Student: Which surface of the target does this binder cover? The target is a DUF3846 domain-containing protein from Microbacteriaceae, and the design is a 90-residue minibinder.

Target: MVTGIVIPHDITKALQKVEFQNLADYQAAVGGYIETIQLDDHPLLIVANEEGKIGRLPLNERATCLWWLLNPAGLGGDELVGDVVLLGPIKRGEITSAPEKIVALILESKRFQVQVRLSQEFDTWVPIGKLVDDFFEATLRALRLMEVWSPPGDVNVVASE

Starting binder: MRRRSARERAEASLERLERLIERLERLIDSGDFNPEKVIRLIREALRKLASYVEALEDEELDADFVEELIRARRKLPRLFRKFIRKARRR

Structure prediction before any mutation:
Amino acid sequence: MVTGIVIPHDITKALQKVEFQNLADYQAAVGGYIETIQLDDHPLLIVANEEGKIGRLPLNERATCLWWLLNPAGLGGDELVGDVVLLGPIKRGEITSAPEKIVALILESKRFQVQVRLSQEFDTWVPIGKLVDDFFEATLRALRLMEVWSPPGDVNVVASE
Amino acid sequence: MRRRSARERAEASLERLERLIERLERLIDSGDFNPEKVIRLIREALRKLASYVEALEDEELDADFVEELIRARRKLPRLFRKFIRKARRR
């Protein structure tokens, strides 16, 4: 059993914590054969439909924004389409569960804060802006801030409760 | 009495930030500084920079304000690195 987060492309549908048993479960969740994107700086794997862009699946705004938040070097570049699954990294050839910290941040937190720091050398995080009740609203604020707060690694989103 | 606009708040925040940065630069350039005081002033400047960004969120983006934000955002880390270099020579 592998725990993941399904991020529907349809913004009216809530994110779902889902248990996966096999490859067919991943394929059903994305609606086809899968492609995987491993995040280097986070213990996370993104699973999407490998033919989603050819099949003209709709943009997944929430999954794309989360991907850019977690991989700021790619900000404004490639996009994710269709329904997406967030999982843990591949270890010894096996997909693993999404980390509990990420599940808690995305699914179990109620209030969110964007933070900035001056630099890696002056590593003090200060809050910027008001607390928000929606993780993706906080994510969008962080992404917009990265346009003027360079490098993007000096911007972060954390749970406040 | 007229309420202060978001533009007026942003201008005031920028002026305070710029004065603090100038004070920091003079202090660091003098070479005769209390390192603990310099660190406190840098932390204060970071908080004022965050307040400036918050004031900008109440308006449509204005290129002049964004350029001043970027300028201040670049200058503070340079001042911190200059401070570190000077503190090490002592």

Tutor: Binder helices 2 and 3 lie across a largely hydrophobic patch, formed mainly by target loops carrying L118, F122, V126, I128 and W149. The structures are models, so every effect on binding is a prediction, not a measurement. Each variant is built on the best design so far, the template. In what follows, residues numbered above 90 are the target's and the rest are the binder's.

Student: What does L49->Q/L69->F/R73->K do?

Tutor: It is predicted to diminish binding greatly. In the template, L49 on helix 2 touches W149, and L69 on helix 3 meets V148. Nearby R73 rests on W149, hydrogen-bonds to the backbone of L118 and S150, and forms a salt bridge with D154. The variant has no reliable placement, and no single substitution can be blamed.

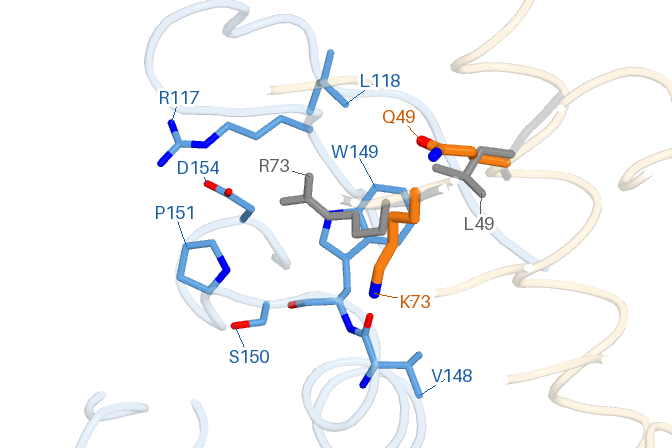
R73->K and L49->Q are overlaid on the template's pose near L118, W149, S150 and D154, with old side chains gray, new ones orange and target residues blue. Each close-up shows one of several predicted models, with close polar atoms joined by dashes; the discussion ignores those that don't recur across predictions.

Student: And F80->W?

Tutor: That is a poorer predicted binder. F80, on helix 3, lies against the target's E121 and F122. The larger tryptophan may not fit there, though its binding arrangement is too uncertain to tell.

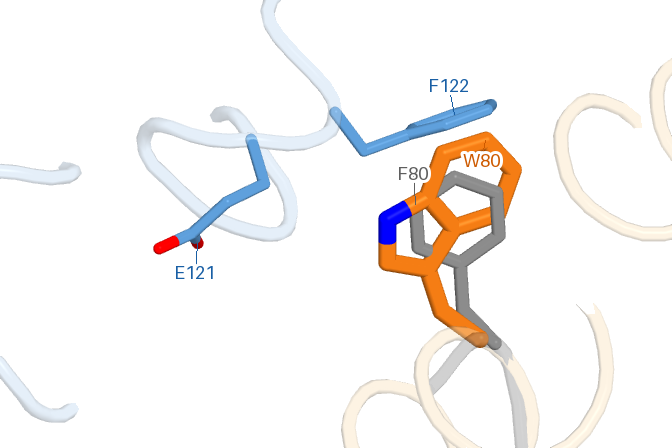
F80->W is shown with target E121 and F122.

Student: What about L46->F/F80->V?

Tutor: Predicted binding diminishes sharply, and no dependable complex emerges. L46 on helix 2 normally sits among L118, V126 and W149. A ring could crowd that site, or valine at 80 could fall short of F122.

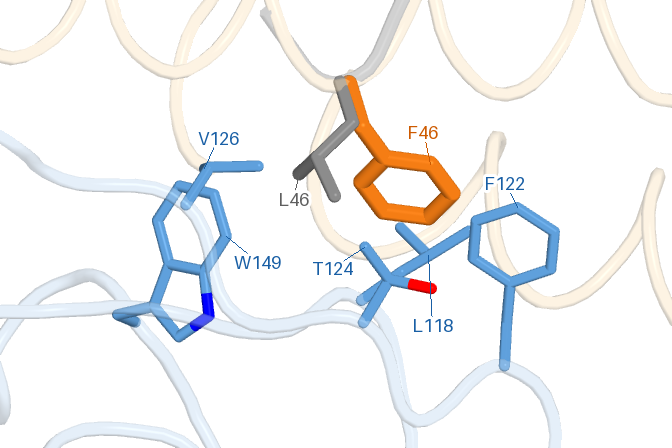
L46->F is overlaid on the template's pose among target L118, V126 and W149.

Student: How does L49->A fare?

Tutor: It is a much poorer predicted binder, with no well-defined docking. Alanine removes most of the side chain that meets W149, suggesting that this tryptophan needs a substantial hydrophobic partner.

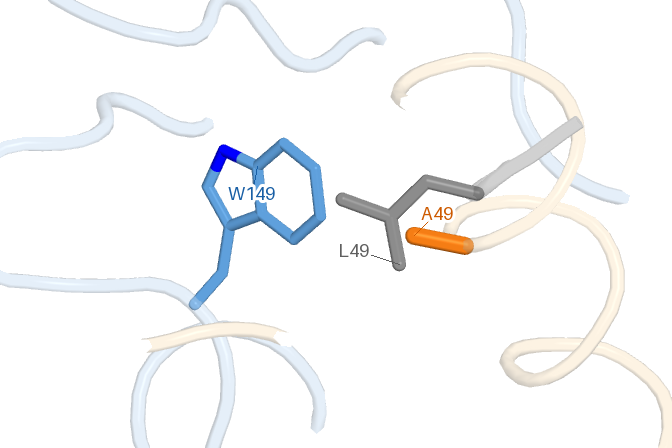
L49->A is shown beside target W149.

Student: What happens with R73->Y/L76->A?

Tutor: The pair is predicted to diminish binding severely. The variant cannot be placed with confidence, but tyrosine cannot reproduce arginine's salt bridge, and alanine would probably give up the contact that L76, on helix 3, makes with L118.

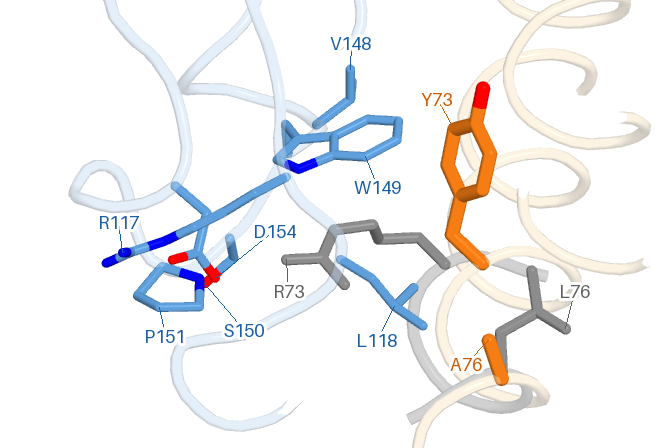
R73->Y/L76->A is overlaid on the template's pose near target L118, W149 and D154.

Student: And L46->Y/R73->Q?

Tutor: It is a far poorer predicted binder, again without a trustworthy pose. Tyrosine brings bulk and a hydroxyl to a hydrophobic site, while glutamine lacks arginine's reach and charge. Either could be responsible.

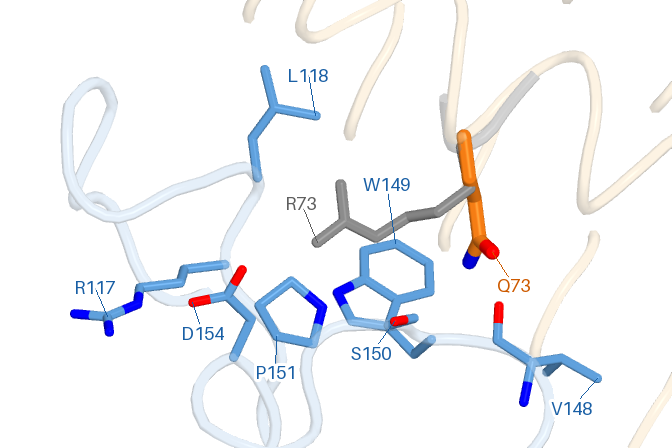
R73->Q is overlaid on the template's pose beside target W149, S150 and D154.

Student: What does V53->Y/L69->F give?

Tutor: A far better predicted binder, which becomes the template. On helix 2, Y53 keeps valine's contact with I128 and also reaches L145 in a target helix. F69 keeps V148 and adds W149. The rings plausibly fill space that the smaller side chains leave open, though their shares of the gain cannot be separated. L69->F also appears in the first variant, so a poor combination need not condemn each member.

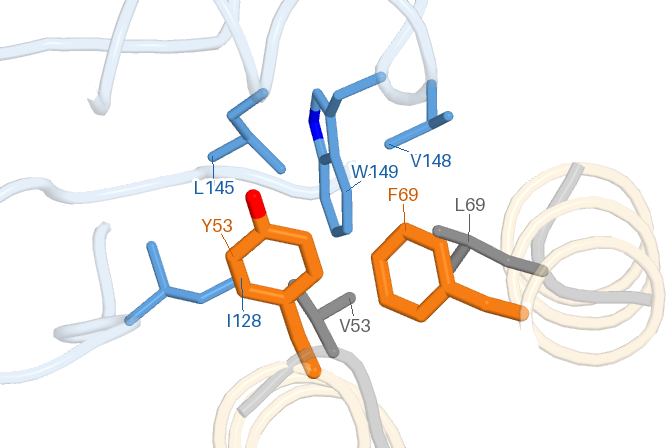
V53->Y/L69->F is shown with target I128, L145, V148 and W149.

Student: How about F80->A?

Tutor: It is predicted to diminish binding. The ring's packing against E121 and F122 gives way to a faint brush with L118 and F122. Binder R43 gains a hydrogen bond to T124, apparently too little to compensate.

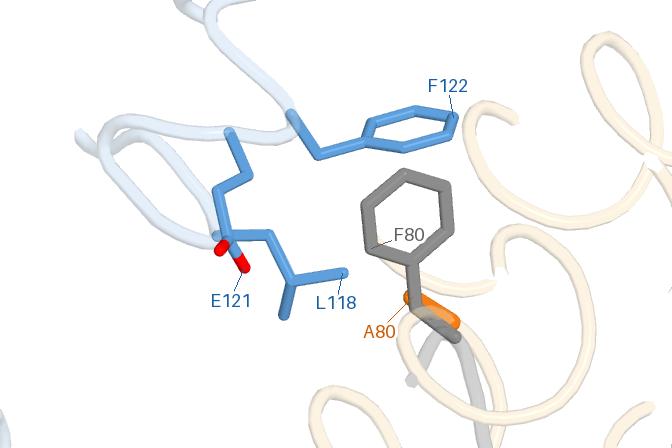
F80->A is shown with target L118, E121 and F122.

Student: And R43->M/L76->I?

Tutor: That is a much poorer predicted binder. M43 on helix 2 still meets F122 and T124, and I76 still meets L118, so the local contacts do not explain it. Elsewhere, E54 loses its hydrogen bond to the G129 backbone, and R73 loses its links to the L118 backbone and D154, perhaps because the binder shifts.

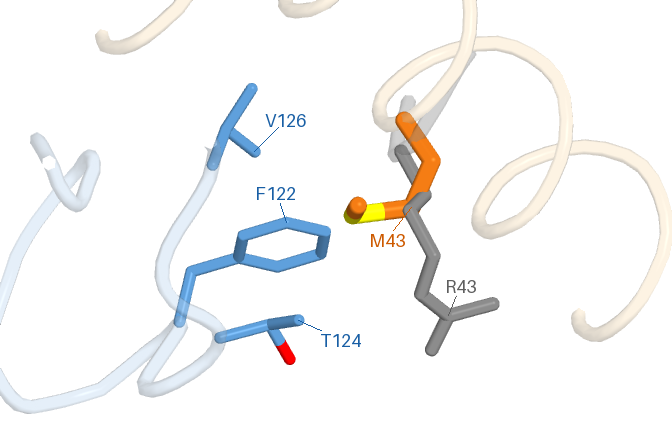
R43->M is shown with target F122, T124 and V126.

Student: What comes of E57->D/R73->S?

Tutor: Predicted binding diminishes. D57, in a binder loop, retains glutamate's salt bridge to R141. S73 still touches W149 but gives up both hydrogen bonds to the target backbone and the bridge to D154. That looks costly, although the shorter acid may contribute too.

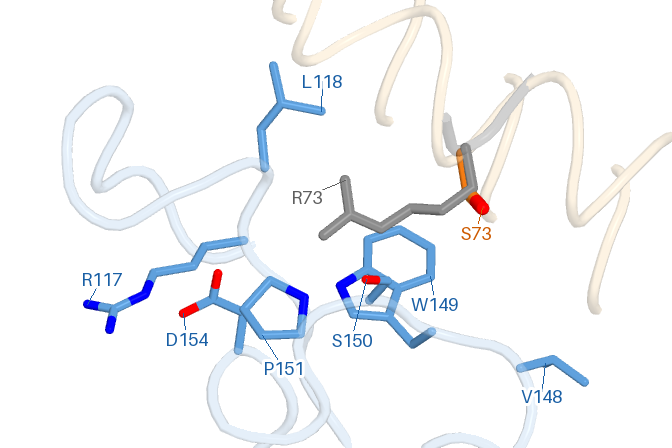
R73->S is shown with target L118, W149, S150 and D154.

Student: What about E54->T?

Tutor: It is predicted to boost binding and is carried forward. On helix 2, threonine touches G129 and hydrogen-bonds to its backbone, just as glutamate does. The gains are nearby: E57 now contacts G129 and bonds to the K130 backbone, while D58 pairs with R141. The shorter side chain may let the binder's loop settle closer.

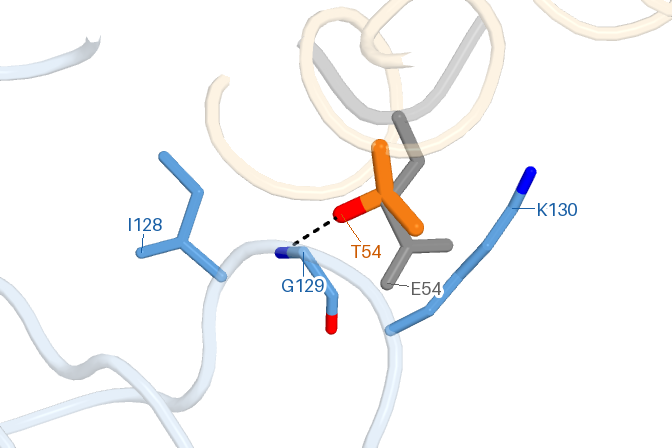
E54->T is shown with target I128, G129 and K130.

Student: And E57->D by itself?

Tutor: It makes a poorer predicted binder. Aspartate only grazes K130, losing the backbone hydrogen bond there, the G129 contact and the R141 salt bridge. L46 and R73 also lose contacts with L118. Since the charge is unchanged, reach seems to matter.

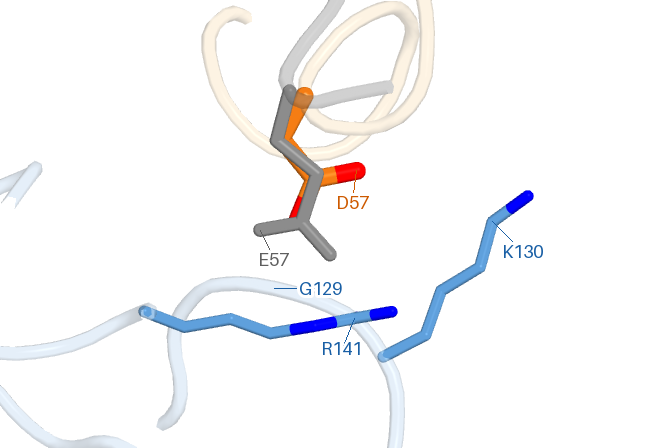
E57->D is shown with target G129, K130 and R141.

Student: How does I39->R/D62->P/I84->L turn out?

Tutor: It is a better predicted binder, and all three substitutions enter the template. On helix 2, R39 hardly meets F122, which isoleucine packs against. Loop position 62 and helix 3 position 84 have no lasting target contact before or after. The backbone of E57 gains a hydrogen bond to K130. Proline might stiffen the loop, but the contacts leave the cause unclear.

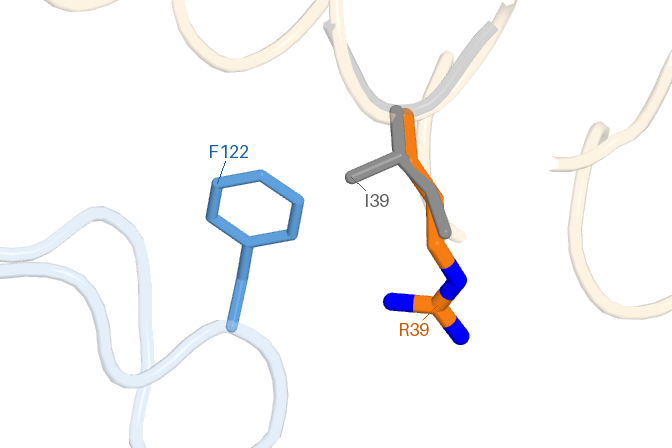
I39->R is shown beside target F122.

Student: What does E57->Q do?

Tutor: It is predicted to diminish binding. Glutamine has glutamate's length and hydrogen-bonds to R141 and the K130 backbone, but the salt bridges from both 57 and D58 to R141 disappear. Together with the aspartate result, this suggests that the position needs both charge and length.

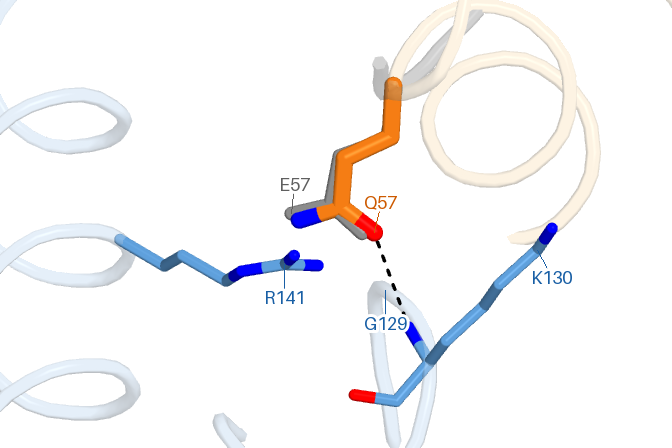
E57->Q is shown with target G129, K130 and R141.

Student: And A50->E?

Tutor: It is a far poorer predicted binder, with no reliable docking. A50 on helix 2 sits against I128, where a longer, charged side chain would probably be crowded and cut off from water.

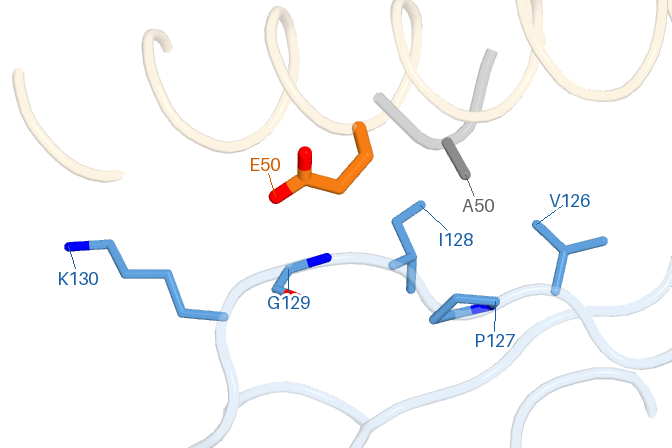
A50->E is shown with target V126, P127 and I128.

Student: Which design is best overall?

Tutor: The template carrying I39->R/V53->Y/E54->T/D62->P/L69->F/I84->L, a far better predicted binder than the start.

Its sequence: MRRRSARERAEASLERLERLIERLERLIDSGDFNPEKVRRLIREALRKLASYYTALEDEELPADFVEEFIRARRKLPRLFRKFLRKARRR

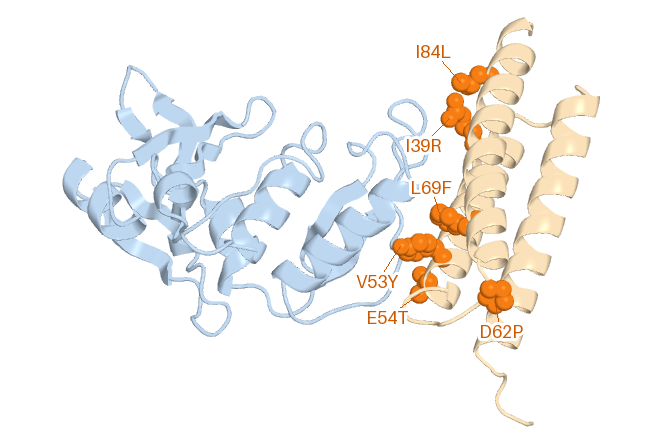
The final complex shows the target in pale blue and the binder in pale orange, with side chains that differ from the start as orange spheres.

Student: So what does this target want from a binder?

Tutor: The predictions favor a closely fitted hydrophobic center: leucines at 46 and 49 against W149, a small alanine at 50 against I128, and the aromatic pair Y53 and F69 spanning I128, L145, V148 and W149. L76 and P77 cover L118, while F122 is better served by phenylalanine at 80 than by tryptophan or alanine.

Around that center, they favor threonine at 54 beside G129 and a long acidic side chain at 57, which joins D58 in facing K130 and R141. Arginine at 73 looks worth keeping against W149 and the S150 backbone, though it is only ever replaced alongside other substitutions. They argue against trimming 49 or 80 to alanine, putting a bulky charge at 50, and shortening or neutralizing E57.